# Shaping a nanobody against the chaperone FliS

FliS is a flagellar secretion chaperone, here from Bacillota. The site is a mostly helical surface mixing hydrophobic, polar and charged side chains.

Target sequence: MAANNPYAQYQQNAILNAKPEQLVTLLYNGAVKYTKQADMALEKKDLQAAHNAMVQVQDIITYLQATLNMDYEVSEQLDSLYEYVYNQLLQANLKKDPAILAQVLKIIEELRDTWTEALTKQAGGVQAGVGEADGGTNAG

Starting nanobody: QVQLQESGGGLVQAGGSLRLSCVASGRTFSKKYAVWFRQAPGKERKFVAAILGDEISYAESVKGRFTISRDNAKNTVHLQMNSLKPEDTAVYYCHSHDRETKKVYWGKGTQVTVSS

In silico complex, binder last:
């Protein structure tokens, strides 16, 4: 599954956009955290907590979207993905639909994992093989 | 619309301290995250610190010397800057966005000058 990461093309976005790694890491980790909190709140039927958590995820996603450097083609694709996530969060919140939220969580976790893997390869250097299971997230 | 107002800059000797504040307003202003950037003359804006809920991240160059905090009741973010160095000289900006319009906003900035 990791070797066939459908979001691998977005690793280059982090490098090309030169965003501070500490900020992006904070935001992706937060997006995962609050999406999980929203899911737990829906399970407990705490609709206000679910609403608040989903809005927080939307804050994070729209910040990432608004700060893209649109000079790069990959940023256009990532912009579309962030827009999709935003709209799916809106629908999940309107419908209180845990199935939509689960789809959102999977996307955000893959984005976070793709980002983290890119940082590890860049920081480690020596692990250039990316050999986990079947060659990692991308050739780059 | 979102409006951001920084304050607390000034001239200080190396080793000194300053406390910056940023007051934000707007209908869709996020109350859980805030970011500080700085821009030295002729340089690009650089990340300084961010807070998201109870999680905090710092640029390596300021870690241990700067502290970010947020007063949600006052919609105010603070940046406590200790052990200041001449290389900290910059205009400091707080930075936000409007969730609904997805527009990015920068304050006017506050000048920090650290003399040798």
């Amino acid at each position: 599954m990791a070797a066939n990461n459908p979001y691998a093309q977005y690793q280059q976005n982090a490098i090309l956009n030169a965003k501070p790694e500490q900020l992006v890491t904070l935001l992706y980790n937060g997006a995962v955290k609050y999406t999980k909190q929203a899911d737990m709140a829906l399970e407990k039927k705490d609709l206000q907590a679910a609403h608040n958590a989903m809005v927080q995820v939307q804050d994070i996603i729209t910040y990432l979207q608004a700060t893209l450097n649109m000079d790069y083609e990959v940023s256009e694709q990532l912009d579309s993905l962030y827009e999709y996530v935003y709209n799916q969060l809106l629908q999940a919140n309107l419908k209180k639909d845990p199935a939509i939220l689960a789809q959102v969580l999977k996307i955000i976790e893959e984005l976070r994992d793709t980002w983290t893997e890119a940082l590890t390869k860049q920081a480690g250097g020596v692990q250039a093989g990316v050999g986990e299971a079947d060659g990692g997230t991308n050739a780059g | 619309q979102v409006q951001l107002q920084e304050s607390g800059g000034g001239l200080v000797q190396a080793g000194g301290s300053l406390r910056l504040s940023c007051v934000a307003s707007g209908r869709t202003f996020s109350k859980k995250y805030a970011v500080w950037f700085r821009q030295a003359p002729g340089k690009e804006r650089k990340f300084v610190a961010a807070i998201l809920g109870d999680e905090i991240s710092y640029a390596e160059s300021v870690k241990g010397r700067f502290t970010i905090s947020r007063d949600n009741a006052k919609n105010t973010v603070h940046l406590q800057m200790n052990s200041l160095k001449p290389e900290d000289t910059a205009v400091y900006y707080c930075h936000s966005h409007d969730r609904e319009t997805k527009k990015v906003y920068w304050g006017k900035g506050t000048q920090v000058t650290v003399s040798s």

Every structure here, like every gain, loss or tie in binding, is computed rather than measured. Each step makes one or two swaps in the incumbent, the best design so far. Numbering runs sequentially along each chain, following no antibody scheme. Residues marked "target" belong to FliS, and all others to the nanobody, whose binding loops are CDR1, CDR2 and CDR3.

## Step 1

Problem: S30N/V104N: good idea or bad idea for binding?

Solution: Bad idea; predicted binding drops sharply. S30 in CDR1 hydrogen-bonds to target D59, and V104 in CDR3 rests against target A66. The variant cannot be placed reliably, so neither swap can be singled out.

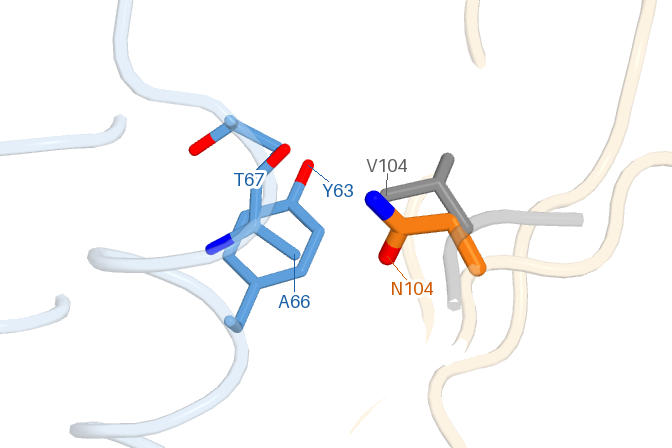
V104N near target Y63, A66 and T67, with the old side chain gray, the new orange and the target blue. In every panel, a dashed line is a polar contact in that particular model; some don't hold up in repeat predictions, and the text doesn't count them.

## Step 2

Problem: Is A59V better, worse or the same as the incumbent?

Solution: About the same, by prediction, so the incumbent stays. Either side chain only grazes target Q22, suggesting that extra bulk here has little to grip.

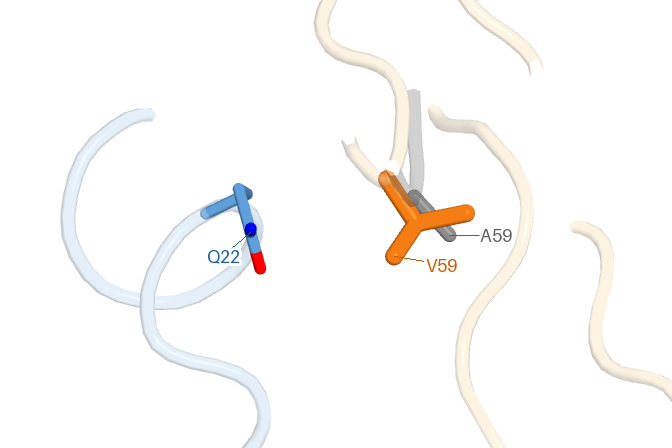
A59V beside target Q22.

## Step 3

Problem: Should we expect K102L/V104Y to leave binding intact or change it?

Solution: Expect a large change for the worse. K102 touches target T62 and Q65 and forms a salt bridge with target E83. Leucine cannot pair charges, and tyrosine may crowd target A66, but without a trustworthy model these remain guesses.

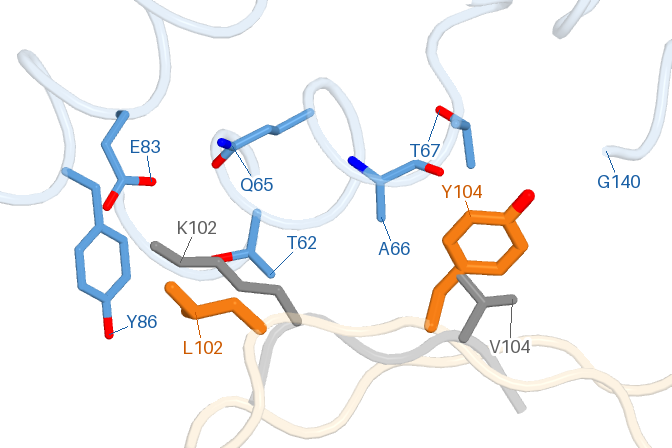
K102L/V104Y near target T62, Q65, A66 and E83.

## Step 4

Problem: Is H97F/K103E a poorer binder than the incumbent?

Solution: Yes, far poorer in the prediction. H97 in CDR3 hydrogen-bonds to target T62 and the backbone of target D59 and Y63. Phenylalanine keeps those neighbours but loses the bonds, and some CDR2 packing disappears. Position 103 makes no lasting contact either way, so the lost bonds are the likelier cause.

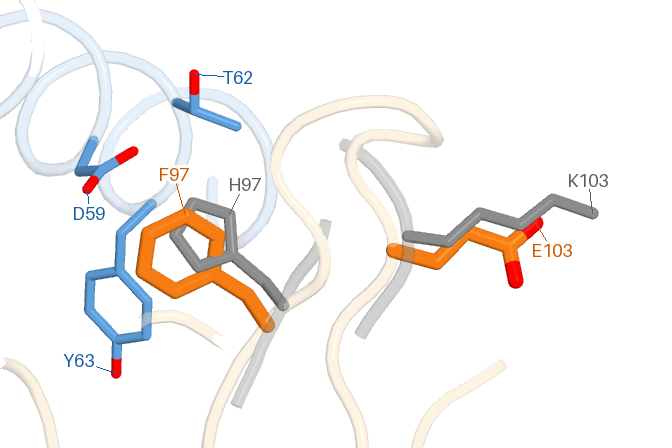
H97F/K103E with target D59, T62 and Y63.

## Step 5

Problem: Does A50M/H95I outperform the incumbent?

Solution: No, it is predicted to underperform badly. A50 in CDR2 brushes target L23 and L26, while H95 in CDR3 hydrogen-bonds to target Y63. Methionine may be too long, and isoleucine cannot make that bond, but no dependable pose emerges to test either explanation.

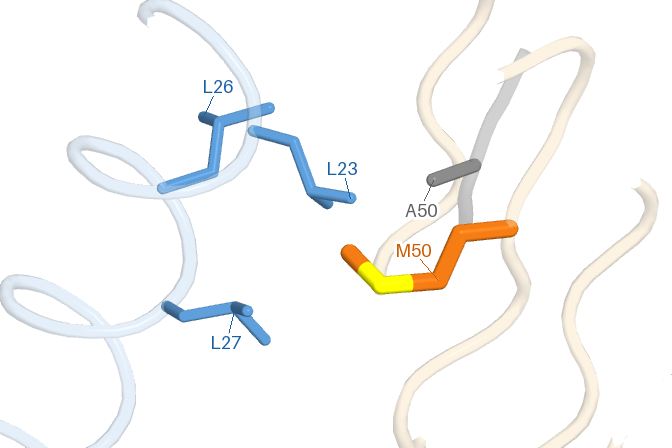
A50M near target L23, L26 and L27.

## Step 6

Problem: Y58N/H95S: good idea or bad?

Solution: Neither, really. Predicted binding holds steady and the incumbent stays. Position 58 still skims target Q22, while serine gives up the contact with target Y63. The H95 hydrogen bond therefore looks dispensable, unless Y58N compensates.

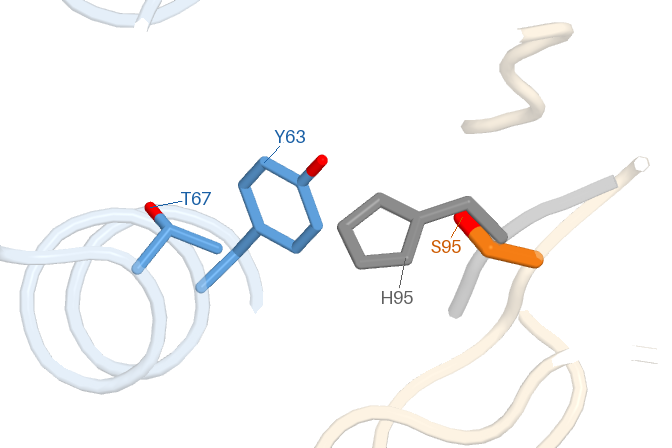
H95S near target Y63 and T67.

## Step 7

Problem: Is G53W better, worse or the same for binding?

Solution: Better, as computed, and it becomes the incumbent. Glycine in CDR2 hardly reaches target Y34, whereas tryptophan lies against target Y34, Q56, D59 and I60. Its broad ring probably covers previously unused surface. Neighbours adjust too: K32 gains a salt bridge with target D59, while L52 leaves target I60.

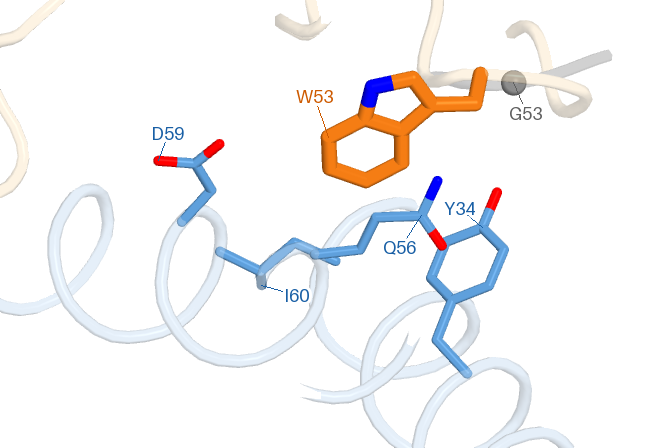
G53W among target Y34, Q56, D59 and I60.

## Step 8

Problem: Should we expect Y58K to leave binding intact?

Solution: No, expect it to become much weaker. Both side chains merely brush target Q22, so direct contacts explain little. The cost may be indirect: K32 loses its salt bridge with target D59, and W53 slips off target I60.

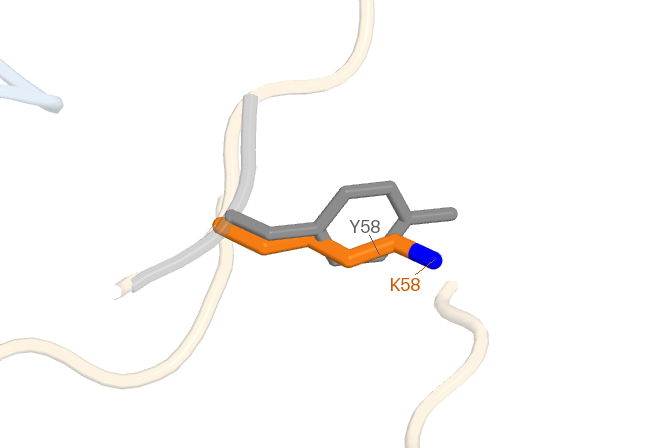
Y58K, with no target residue close enough to draw.

## Step 9

Problem: Is A50V/I56F a poorer binder than the incumbent?

Solution: Yes, it is modelled as poorer. Valine fits against target L23 and L26, while position 56 stays at the fringe of target L26. However, S57 loses its hydrogen bond to the backbone of target Q22, and R99 leaves target Y86. Such losses may outweigh the new packing.

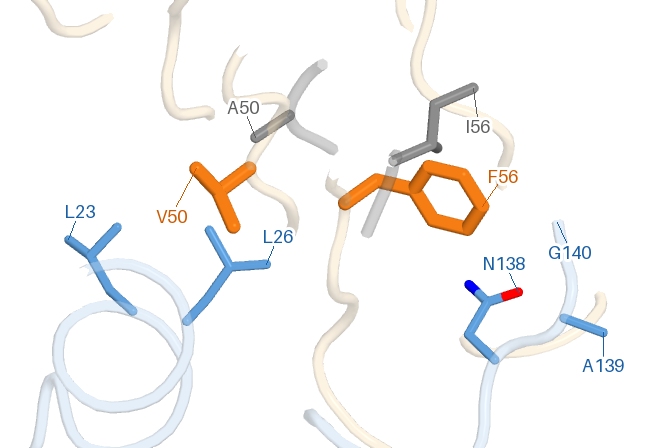
A50V/I56F near target L23 and L26.

## Step 10

Problem: Does I56F/V104T outperform the incumbent?

Solution: No, predicted binding falls far behind. Threonine meets target A66 as valine does, and position 56 still scarcely reaches target L26. These contacts leave the drop unexplained, though K32, Y33 and W53 all lose interactions with target D59.

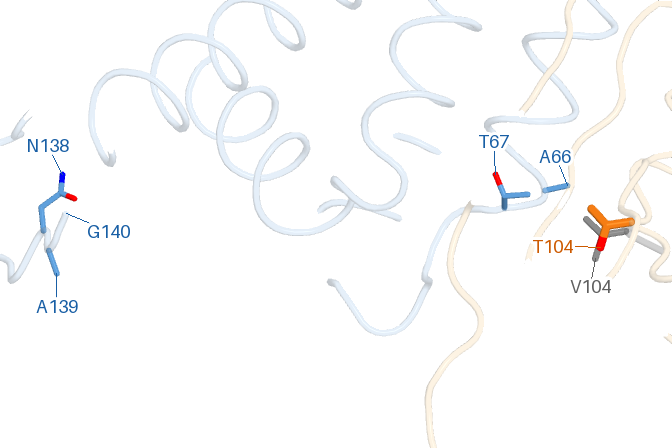
V104T near target A66 and T67.

## Step 11

Problem: Y33L/E55D: good idea or bad?

Solution: Good idea; predicted affinity rises, and both swaps are kept. Leucine in CDR1 retains target Y63 and trades target D59 for target L27, a natural hydrophobic partner. Aspartate in CDR2 preserves the salt bridge with target K33 and adds a hydrogen bond to target Y34. Either swap could supply the gain.

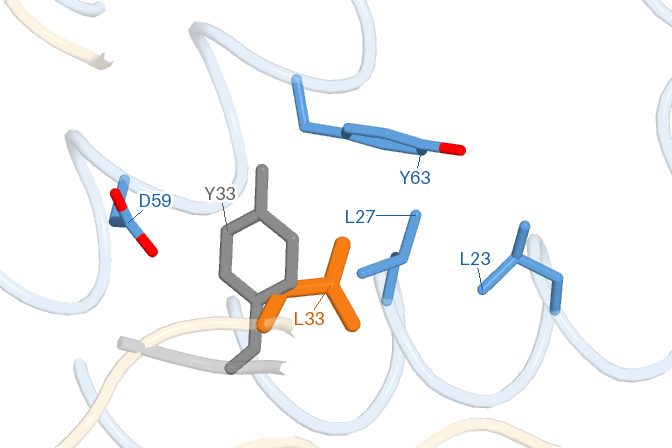
Y33L among target L23, L27, D59 and Y63.

## Step 12

Problem: Is K31F/V104N better, worse or the same as the incumbent?

Solution: Better in the prediction, so both swaps carry forward. Position 31 has no stable contact before or after. Position 104 shifts from target A66 to target Y63, and W53 regains target D59 and I60, although hydrogen bonds are lost elsewhere. V104N also appears in step 1, so its partner swap or surroundings apparently matter.

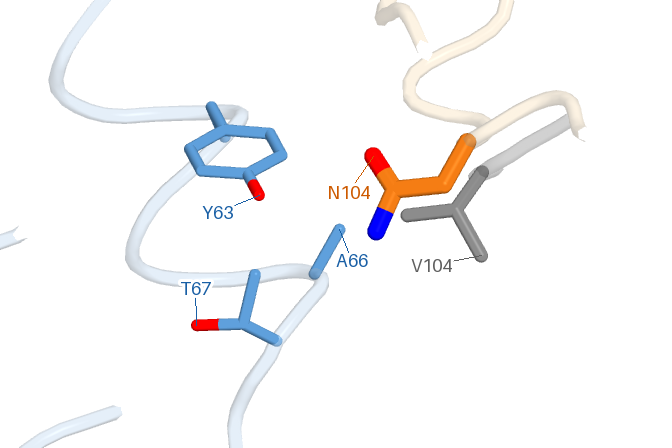
V104N near target Y63, A66 and T67.

## Step 13

Problem: Should we expect W53D/H97F to preserve binding or change it?

Solution: Expect a change for the worse. Aspartate replaces tryptophan's broad packing with a hydrogen bond to target Y34. Phenylalanine still touches target T62 and Y63 but cannot hydrogen-bond to them. Both losses plausibly contribute.

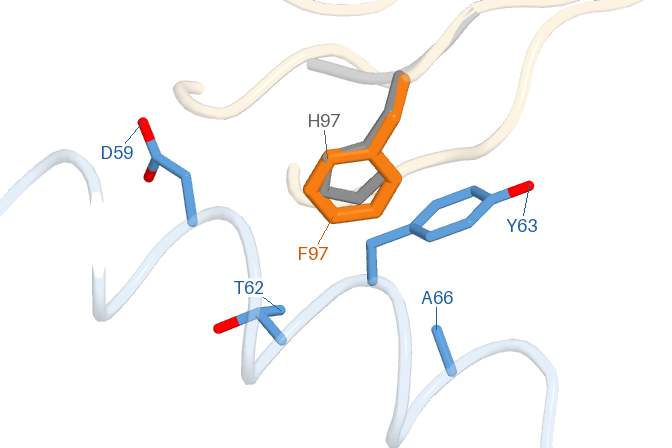
H97F near target D59, T62, Y63 and A66, with the old binder laid onto the new pose.

## Step 14

Problem: Is H97L a poorer binder than the incumbent?

Solution: Yes, much poorer by computation. Leucine stays against target T62 and Y63 without histidine's hydrogen bonds, and nearby R99 loses target Q58 and Y86. This lone swap agrees with both phenylalanine variants: packing seems insufficient here, and the polar bonds may position CDR3.

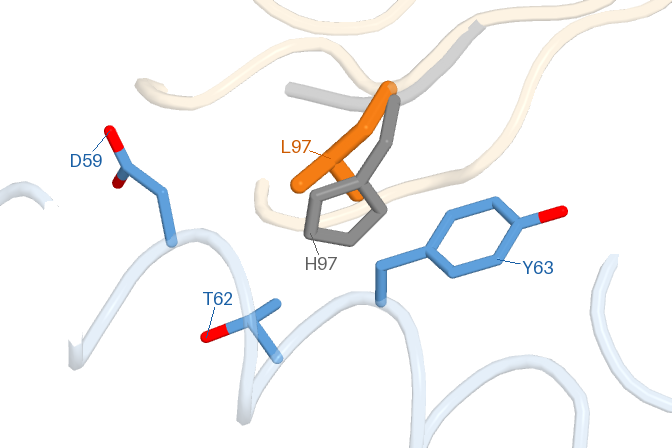
H97L near target D59, T62 and Y63, with the old binder overlaid on the new pose.

## Step 15

Problem: Does S57E/H95N outperform the incumbent?

Solution: No, it is predicted to underperform. Asparagine keeps the hydrogen bond to target Y63 but loses the packing. Glutamate, like serine, contacts target L26. Since step 6 tolerates a smaller residue at 95, placing a charge against leucine is the likelier, though unproven, culprit.

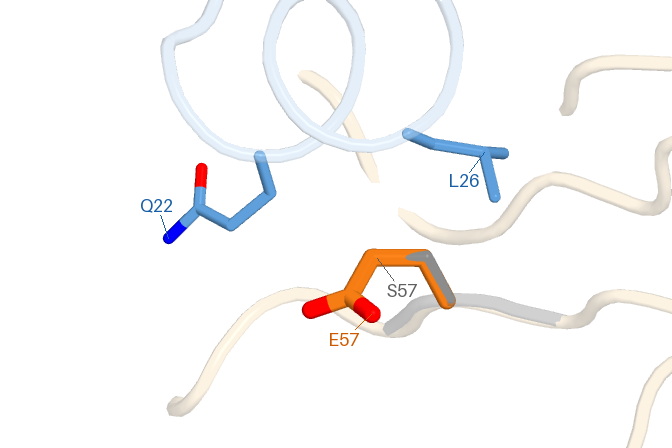
S57E near target Q22 and L26, with the old binder overlaid on the new pose.

## Step 16

Problem: L52T/D54N: good idea or bad?

Solution: Bad idea; modelled binding drops steeply. L52 nestles against target L26, L27 and I60, of which threonine keeps only the first. Both new residues hydrogen-bond to target Y34, but that apparently cannot repay the lost hydrophobic contact. Removing the D54 charge may also matter.

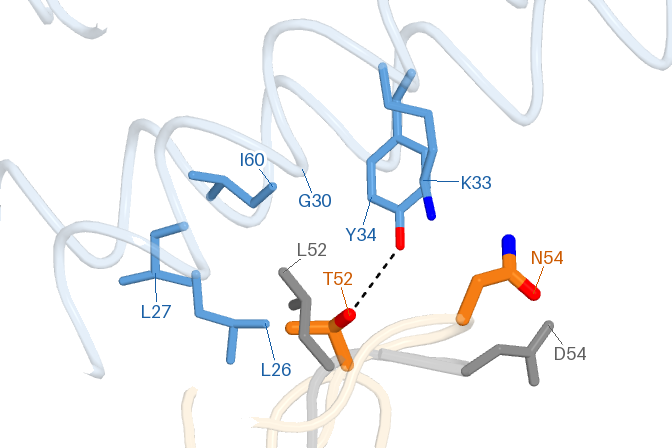
L52T/D54N among target L26, L27, K33, Y34 and I60.

## Step 17

Problem: Is L52F better, worse or the same as the incumbent?

Solution: Worse, by prediction. Phenylalanine reaches target Y34 and D59 but leaves target L26. Meanwhile W53 stops packing against target Y34 and D59, and L33 loses target L27. Despite new hydrogen bonds nearby, the larger ring seems to compete with its neighbours.

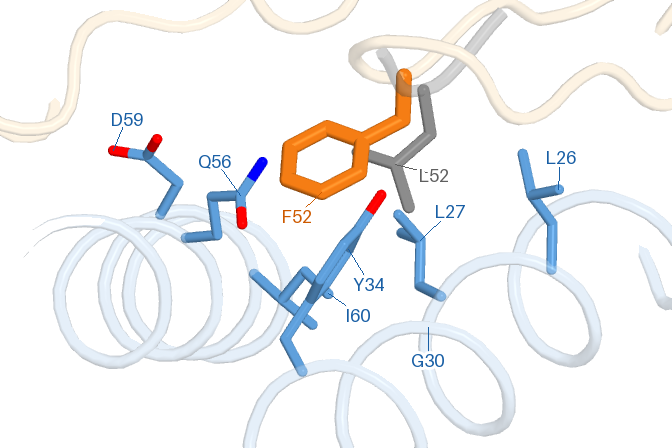
L52F among target L26, L27, Y34, D59 and I60.

## The resulting design and what FliS wants

The best design carries K31F/Y33L/G53W/E55D/V104N. It is predicted to bind far better than the start, with a confidently modelled interface.

Final sequence: QVQLQESGGGLVQAGGSLRLSCVASGRTFSFKLAVWFRQAPGKERKFVAAILWDDISYAESVKGRFTISRDNAKNTVHLQMNSLKPEDTAVYYCHSHDRETKKNYWGKGTQVTVSS

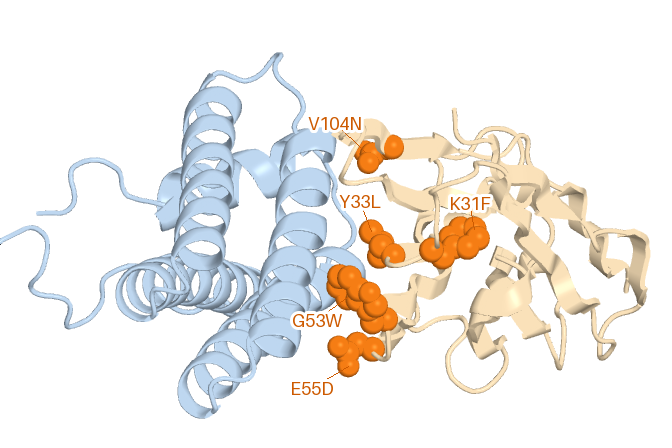
The whole final complex, with the target pale blue, the binder pale orange and the changed side chains as orange spheres.

The predictions favor a closely fitted hydrophobic centre. Leucines at 33 and 52 together cover target L26, L27, I60 and Y63, while a large aromatic at 53 spans target Y34, Q56, D59 and I60. Framework V35, F37 and F47, never varied, cover the patch around target P20 and L23.

Around that centre, they favor specific polar partners: histidine at 97 for target T62 and the target Y63 backbone, an acid at 55 for target K33, and the unvaried R99 for target D59.

They disfavor nonpolar replacements at 97, phenylalanine at 52 and lysine at 58. Paired swaps also caution against threonine at 52, phenylalanine at 56, glutamate at 57 and added bulk at 50. A new contact appears worthwhile only when it outweighs whatever its neighbours give up.